The starting design was a nanobody set against a DUF3088 domain-containing protein from Pseudomonadota. Every effect on binding described here, like every structure, came from computational prediction, not from experiment.

Target sequence: MLFLLPPGFVDQGRREFCPECAEIWGFLHYFPAIKESLDIRYEALAHPRAGLVSLLGEGKWNCPTLVLSEGAPADEAAIKTANGRRYLGSARDIARYFASLYGTPFPRGS

Starting nanobody: EVQLVESGGGLVQAGGSLRLSCVASGITSKNYALAWYRQPPGNERDWVATIIDKTTKYADSVKGRFTVSRDNAKNTLYLQMNSLEPEDTATYYCWDFKSAIWGQGTLVTVSS

Backbone model:
Amino acid sequence: MLFLLPPGFVDQGRREFCPECAEIWGFLHYFPAIKESLDIRYEALAHPRAGLVSLLGEGKWNCPTLVLSEGAPADEAAIKTANGRRYLGSARDIARYFASLYGTPFPRGS
Amino acid sequence: EVQLVESGGGLVQAGGSLRLSCVASGITSKNYALAWYRQPPGNERDWVATIIDKTTKYADSVKGRFTVSRDNAKNTLYLQMNSLEPEDTATYYCWDFKSAIWGQGTLVTVSS
Repeated sequence: MLFLLPPGFVDQGRREFCPECAEIWGFLHYFPAIKESLDIRYEALAHPRAGLVSLLGEGKWNCPTLVLSEGAPADEAAIKTANGRRYLGSARDIARYFASLYGTPFPRGS
Repeated sequence: EVQLVESGGGLVQAGGSLRLSCVASGITSKNYALAWYRQPPGNERDWVATIIDKTTKYADSVKGRFTVSRDNAKNTLYLQMNSLEPEDTATYYCWDFKSAIWGQGTLVTVSS
């Protein structure tokens, strides 16, 4: 499950977007087959991030976050564990995971 | 297109019970994820409970009093609210994680 903030939301009266989530959308635009393979979910802006807290436990969880399924291939570098679930908590780490898994280009500077 | 409609709100005395419904239309997955939120008068919208990936989770303020359940045949999420307190007074909304959509809300008023 890939958790994002919505493409636009209001924070303190201003319309905003999540820059890291937009980075992942750019990646998914380049690689539509990966987009089609993902279970994409949206969090409401406020903490607690209800979906991520329900899966990963208490905390202030970032979007984007990729929560891996139980049978997902392991990547040694960036995968973290919380509440018995494996996850990647940044756009850069998610894109590196996809590069290792699917042979897509690595994020520049990674 | 996904639409969410909450119902079952009303006036109830403290210590009473209500069951809220969130009817989702346009959902095609059997493993959909929904959450309940509430907005007390003059306050921000607060998380109440979530059902996702066979997991249920509750905010500390409602643990042991509220129970989420779903009926997949009816595409309906329920919130069973017991031992209601005046602090539970709010408009209750459901949230669809897939579409990023709120329902219109249902008002619950708990009188002392």

Residues are numbered sequentially along each chain, not by an antibody scheme. The binder's CDR3 lay along the target strand from Arg41 to Glu43, with Trp95 and Phe97 hydrogen bonding to the backbone of target Tyr42. CDR2 covered Ser54 and Leu55 on a target helix and reached the target's Met1, Phe3 and Arg85. In the framework, Trp47 rested on target Pro48 and Ala50, and Trp102 on target Ala44.

## Mutant 1: position 55

The first swap was Thr55 to Ile in CDR2, where threonine had only grazed target Ser54 and Arg85. It was predicted to strengthen binding and became the running best. Isoleucine added a light touch on target Leu55, while binder Asp53 lost its salt bridge to target Arg85. A nonpolar side chain may suit the neighboring leucine, but these contacts hardly explained the gain.

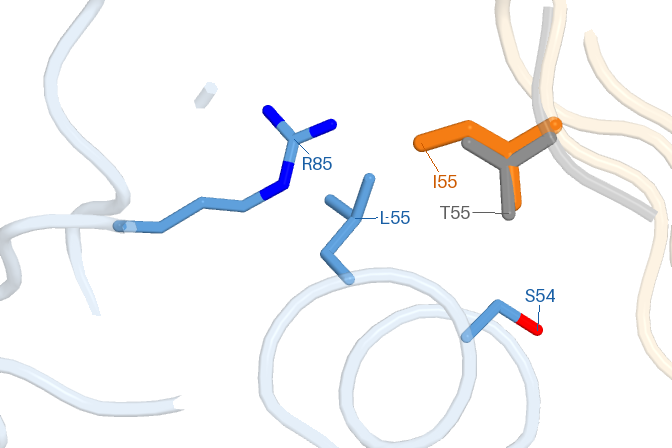
Thr55 to Ile, with the old side chain gray, the new one orange, and target Ser54, Leu55 and Arg85 blue. Each close-up shows one of several predicted models, with close polar atoms joined by dashes; the discussion ignores those that don't recur across predictions.

## Mutant 2: positions 50, 52 and 97

This mutant combined Thr50 to Asp, Ile52 to Leu and Phe97 to Leu. Thr50 had brushed target Ala50 and Ser54, Ile52 had sat against target Met1, Phe3 and Leu55, and Phe97 against target Arg41, Ala50 and Gly51. The trio was predicted to weaken binding greatly. No reliable pose emerged, and no single swap could be blamed.

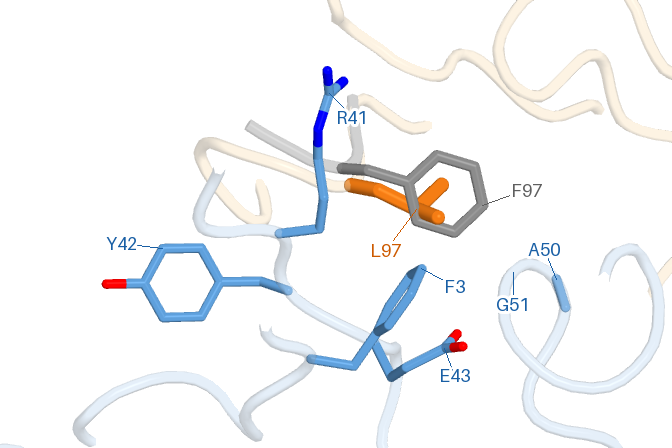
Phe97 to Leu, overlaid on the earlier pose near target Arg41, Tyr42, Ala50 and Gly51.

## Mutant 3: position 97

Phe97 to Ala, made alone, removed the ring lying between target Arg41 and the helix at Ala50 and Gly51. Binding was predicted to weaken sharply, and the nanobody could not be placed with confidence. A methyl group probably could not span the space between strand and helix.

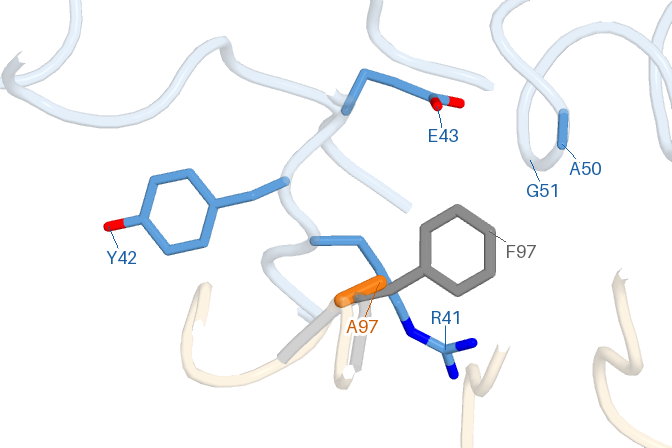
Phe97 to Ala beside target Arg41, Tyr42, Ala50 and Gly51.

## Mutant 4: positions 32, 55 and 57

Tyr32 to Arg came with Ile55 to Asn and Lys57 to Asn. Tyr32 had no lasting target contact, Ile55 had skimmed target Ser54, Leu55 and Arg85, and Lys57 had leaned on target Ser54. Together they were predicted to weaken binding severely, leaving no trustworthy pose. The short, polar asparagines may have covered the helix poorly, though the arginine could also have been responsible.

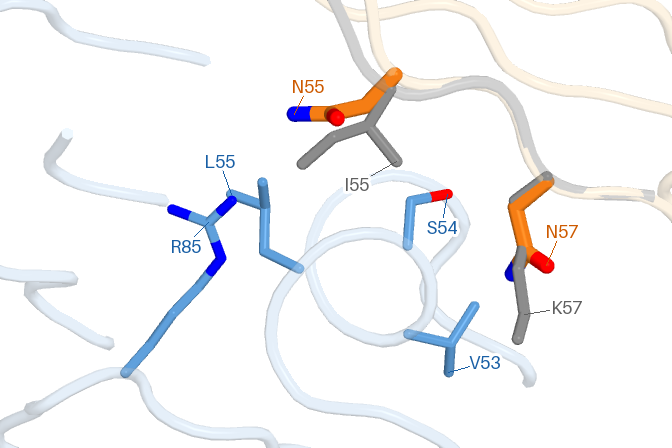
Lys57 to Asn and Ile55 to Asn, overlaid on the earlier pose near target Val53, Ser54, Leu55 and Arg85.

## Mutant 5: positions 33, 52 and 57

The swaps were Ala33 to Lys, Ile52 to Asp and Lys57 to Ser. Ala33 had just reached target Arg41, Ile52 had covered target Met1, Phe3 and Leu55, and Lys57 had met target Ser54. This mutant was predicted to weaken binding by a wide margin.

Lys33 hydrogen bonded to target Ser54, but Ser57 scarcely reached that residue and Asp52 held no steady contact. Binder Trp95 also lost its hydrogen bond to target Tyr42. A carboxylate facing a hydrophobic patch and a positive charge near target Arg41 were both plausible causes.

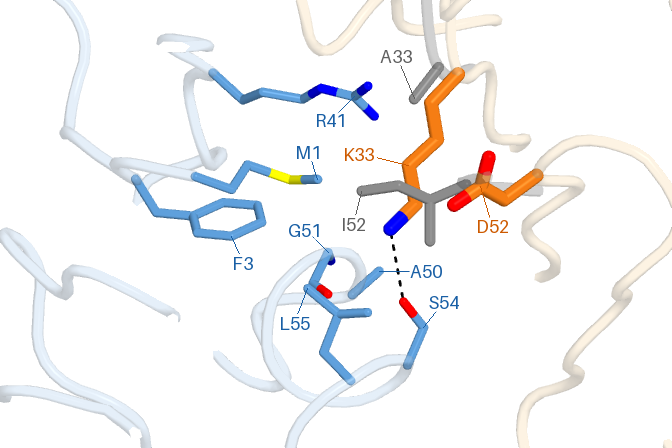
Ile52 to Asp and Ala33 to Lys with target Met1, Phe3, Arg41, Ser54 and Leu55.

## Mutant 6: position 95

Trp95 to Arg replaced an indole that lay across target Tyr42, Glu43 and Ala44 and hydrogen bonded to the Tyr42 backbone. The swap was predicted to weaken binding drastically, with no settled pose. Arginine can donate hydrogen bonds, but it likely could not replace the broad, rigid ring surface.

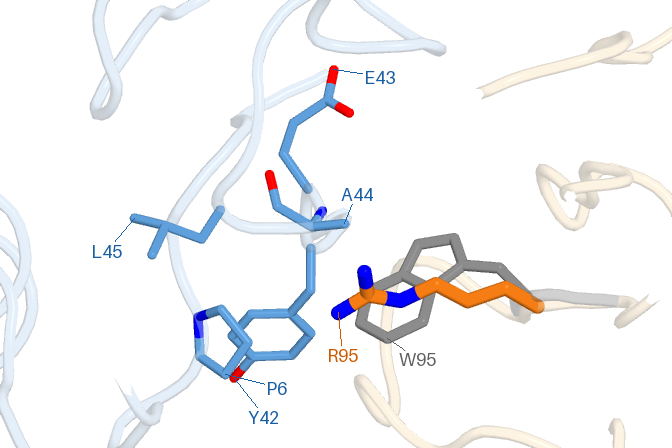
Trp95 to Arg, overlaid on the earlier pose along target Tyr42, Glu43 and Ala44.

## Mutant 7: positions 32, 50 and 98

Tyr32 to His, Thr50 to Ser and Lys98 to Arg were made together. Tyr32 had no regular partner, Thr50 lightly touched target Ala50 and Ser54, and Lys98 grazed target Asp39, Ile40 and Tyr42. The set was predicted to weaken binding heavily, and its placement was uncertain. Such sparse contacts did not explain so large a loss from conservative swaps.

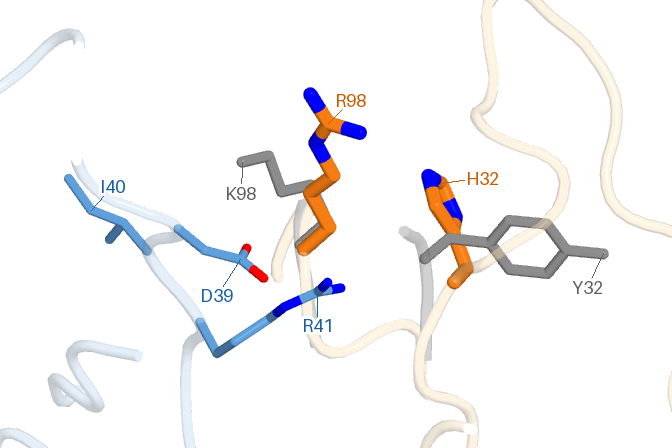
Lys98 to Arg and Tyr32 to His, shown with target Asp39, Ile40 and Arg41.

## Mutant 8: positions 31, 33 and 98

This mutant carried Asn31 to Asp, Ala33 to Glu and Lys98 to Met. All three old residues had made only glancing contacts: Asn31 with target Asp39 and Arg41, Ala33 with target Arg41, and Lys98 with target Asp39, Ile40 and Tyr42. The combination was predicted to strengthen binding, and all three swaps joined Ile55 in the running best.

Glu33 formed a salt bridge with target Arg41 and Met98 packed against the same arginine, while Asp31 had no steady contact. Binder Thr50 gained hydrogen bonds to target Ser54 and the Ala50 backbone, and binder Asp53 regained its bridge to target Arg85. Giving the arginine an acidic partner and a neutral neighbor probably helped, though no swap was tested alone.

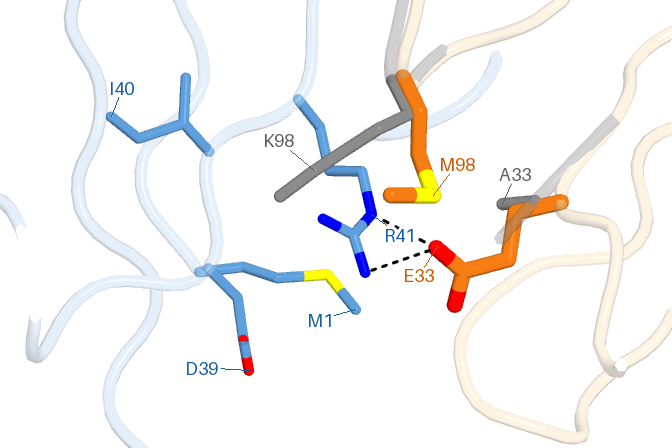
Lys98 to Met and Ala33 to Glu near target Asp39, Ile40 and Arg41.

## Mutant 9: positions 53, 55 and 97

Asp53 to Thr, Ile55 to Leu and Phe97 to Gly came next. Asp53 had touched target Met1 and paired with target Arg85, Ile55 now rested on target Ser54 and Leu55, and Phe97 still spanned strand and helix. Binding was predicted to weaken greatly, and no dependable pose remained. Losing the ring might have sufficed, judging by Phe97 to Ala, but the other swaps could have contributed.

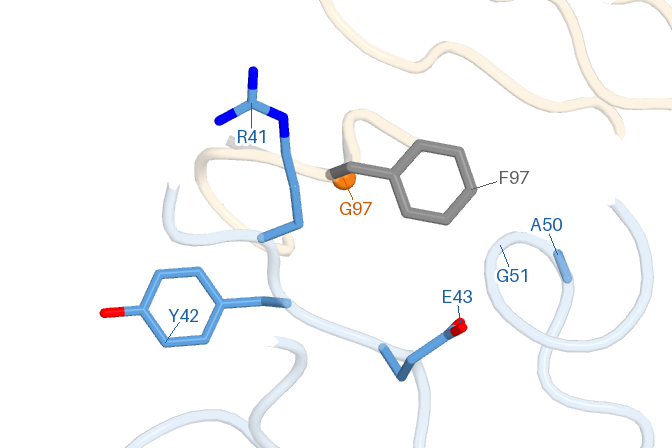
Phe97 to Gly, overlaid on the earlier pose near target Arg41, Tyr42, Ala50 and Gly51.

## Mutant 10: position 97

Phe97 to Pro altered a residue that both packed with its ring and bonded backbone to backbone with target Tyr42. It was predicted to weaken binding severely, with no convincing placement. Proline lacks a backbone NH and constrains the chain, so it may have disrupted the pairing as well as the packing.

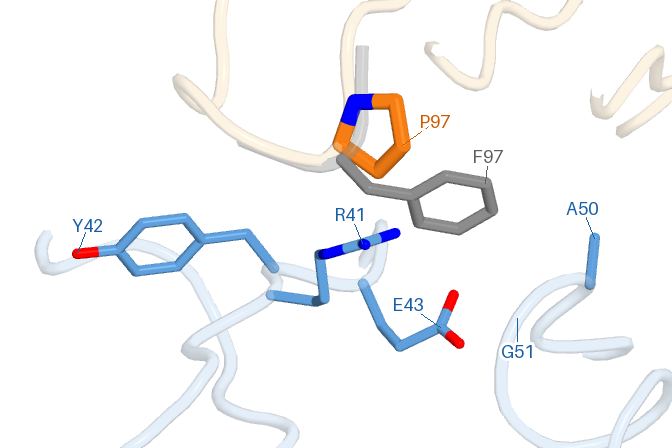
Phe97 to Pro with target Arg41, Tyr42, Ala50 and Gly51.

## Mutant 11: position 97

Phe97 to His put a smaller, polar ring in place of the one touching target Arg41, Ala50 and Gly51. This was predicted to weaken binding, though less than alanine or proline. Histidine kept the backbone pairing and added a hydrogen bond to the backbone of target Tyr42, but lost the ring's packing. Binder Tyr37, Trp47 and Thr50 each lost a contact with the target helix. The extra bond apparently did not repay the lost nonpolar contact.

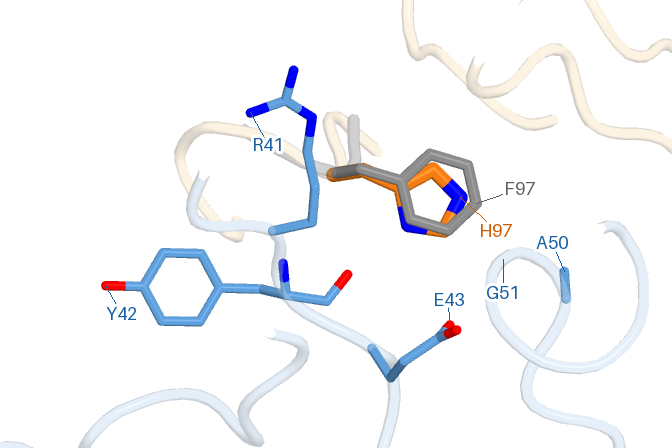
Phe97 to His next to target Arg41, Tyr42, Ala50 and Gly51.

## Mutant 12: position 95

Trp95 to Ile placed a branched aliphatic side chain where the indole had covered target Tyr42 to Ala44. The swap was predicted to weaken binding sharply, and the pose was unresolved. Taken with the arginine result, this suggested that the site favored tryptophan's combination of flat surface and hydrogen bond donor.

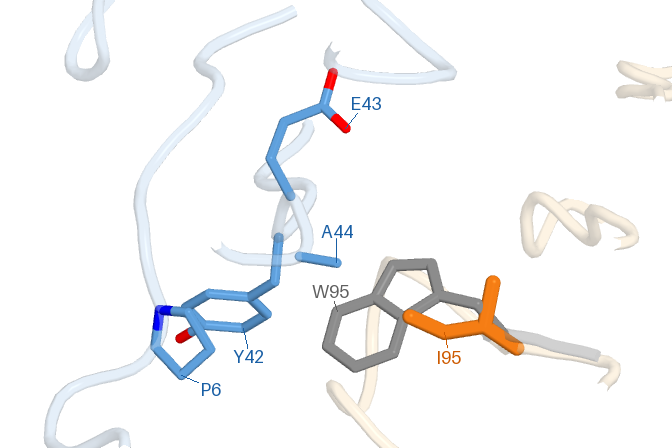
Trp95 to Ile, overlaid on the earlier pose along target Tyr42, Glu43 and Ala44.

## Mutant 13: position 100

Ala100 to Leu enlarged a CDR3 residue that sat against target Pro6 and Tyr42. It was predicted to weaken binding greatly. Leucine kept both contacts and also reached target Pro7, and binder Tyr37 gained a hydrogen bond to the backbone of target Ala50. Nothing in these contacts accounted for the loss.

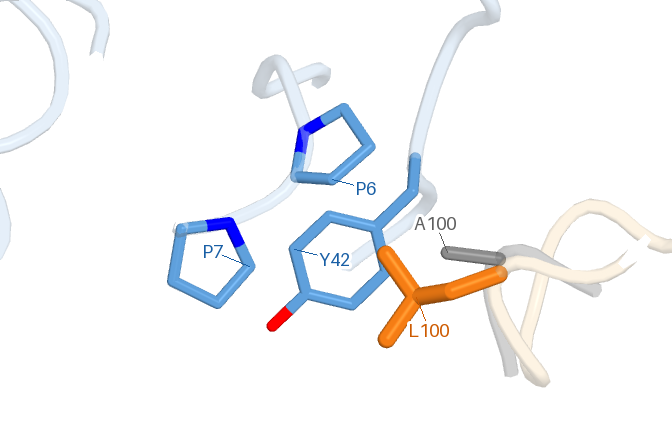
Ala100 to Leu beside target Pro6, Pro7 and Tyr42.

## Mutant 14: positions 97, 98 and 100

Phe97 to Leu was combined with Met98 to Glu and Ala100 to Tyr. Phe97 had contacted target Arg41, Ala50 and Gly51, Met98 target Arg41, and Ala100 target Pro6 and Tyr42. The mutant was predicted to weaken binding, though less than Ala100 to Leu alone.

Leu97 kept target Arg41 and the backbone pairing but no longer reached the helix, a possible source of the loss. Glu98 formed a salt bridge with target Arg41, and Tyr100 added target Pro7. Since tyrosine is larger than leucine, bulk alone seemed an inadequate explanation at position 100.

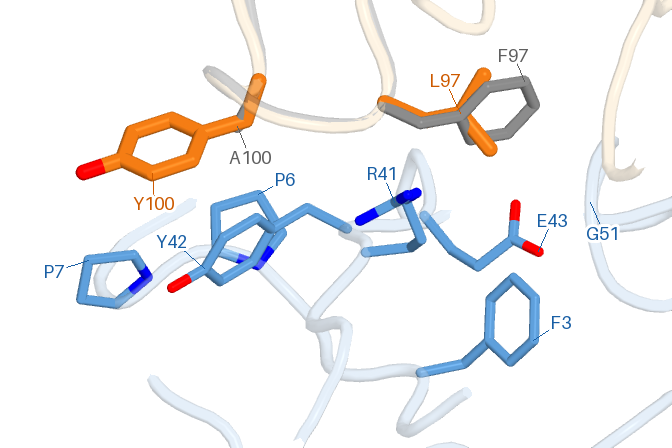
Phe97 to Leu and Ala100 to Tyr with target Pro6, Pro7, Arg41, Tyr42 and Gly51.

## Mutant 15: position 97

Phe97 to Ile kept the position hydrophobic but took away the ring that touched target Arg41, Ala50 and Gly51. Binding was predicted to weaken by a large amount. Isoleucine retained target Arg41 and the backbone pairing but missed the helix, and binder Tyr37, Trp47 and Thr50 again lost contacts there. Reach and shape appeared to matter beyond hydrophobicity.

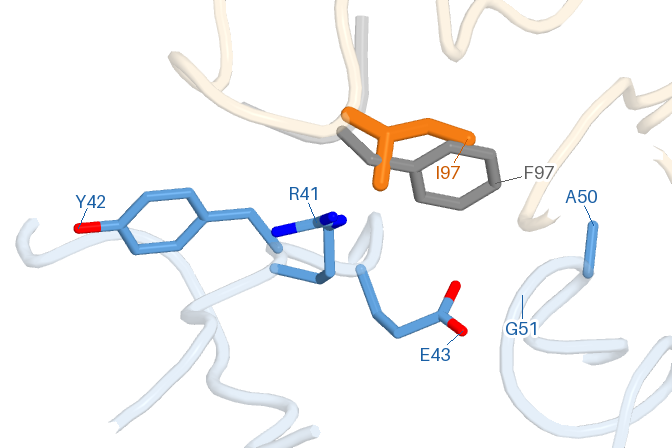
Phe97 to Ile near target Arg41, Tyr42, Ala50 and Gly51.

## Mutant 16: positions 33, 52 and 57

Glu33 to Ala, Ile52 to Leu and Lys57 to Arg changed the residues that had respectively bridged to target Arg41, covered target Met1, Phe3 and Leu55, and leaned on target Ser54. They were predicted to weaken binding heavily.

Ala33 gave up the salt bridge, and Leu52 met target Gly51 and Leu55 but left Met1 and Phe3. Arg57 gained target Val53 and a salt bridge to target Glu58, while binder Tyr37, Trp47 and Thr50 lost helix contacts. The losses likely outweighed the new bridge, but could not be ranked individually.

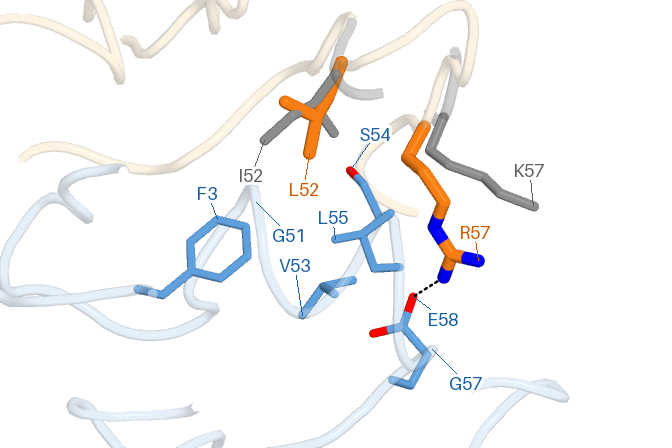
Ile52 to Leu and Lys57 to Arg with target Phe3, Gly51, Val53, Ser54, Leu55 and Glu58.

## What this target wants

The best design overall was mutant 8, carrying Asn31 to Asp, Ala33 to Glu, Thr55 to Ile and Lys98 to Met. It had a confidently modelled interface and was predicted to bind more strongly than the start.

Final nanobody: EVQLVESGGGLVQAGGSLRLSCVASGITSKDYELAWYRQPPGNERDWVATIIDKITKYADSVKGRFTVSRDNAKNTLYLQMNSLEPEDTATYYCWDFMSAIWGQGTLVTVSS

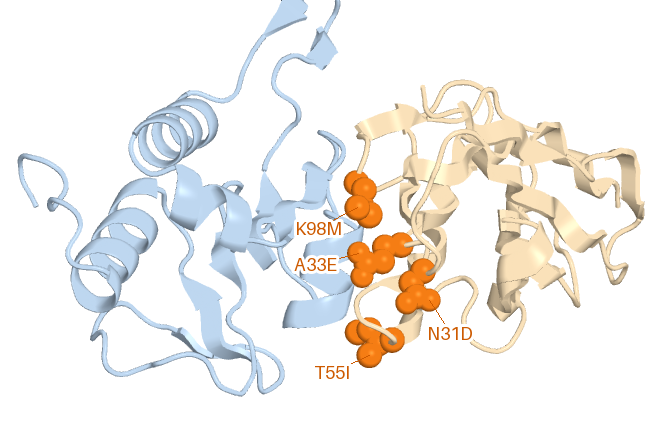
The final complex, with the target pale blue, the binder pale orange, and side chains that differ from the start as orange spheres.

The predictions most clearly favored two binder aromatics: Trp95 along target Tyr42 to Ala44, and Phe97 pairing with that strand while reaching target Ala50 and Gly51. Every replacement tried at either position fared worse. Single swaps also favored isoleucine over threonine at binder position 55, and alanine over leucine at 100.

Evidence from combined swaps was less direct. It favored acidic Glu33 and neutral Met98 around target Arg41, and hydrophobic Ile52 on the target's Met1, Phe3 and Leu55. It also supported keeping binder Thr50 and Lys57 on the helix and Asp53 opposite target Arg85, with framework Tyr37 and Trp47 completing the helix contact.

The predictions argued against shrinking either aromatic and, more tentatively, against placing a charge on the hydrophobic patch or a positive residue near target Arg41. They gave no support to trading established packing for an extra hydrogen bond or salt bridge.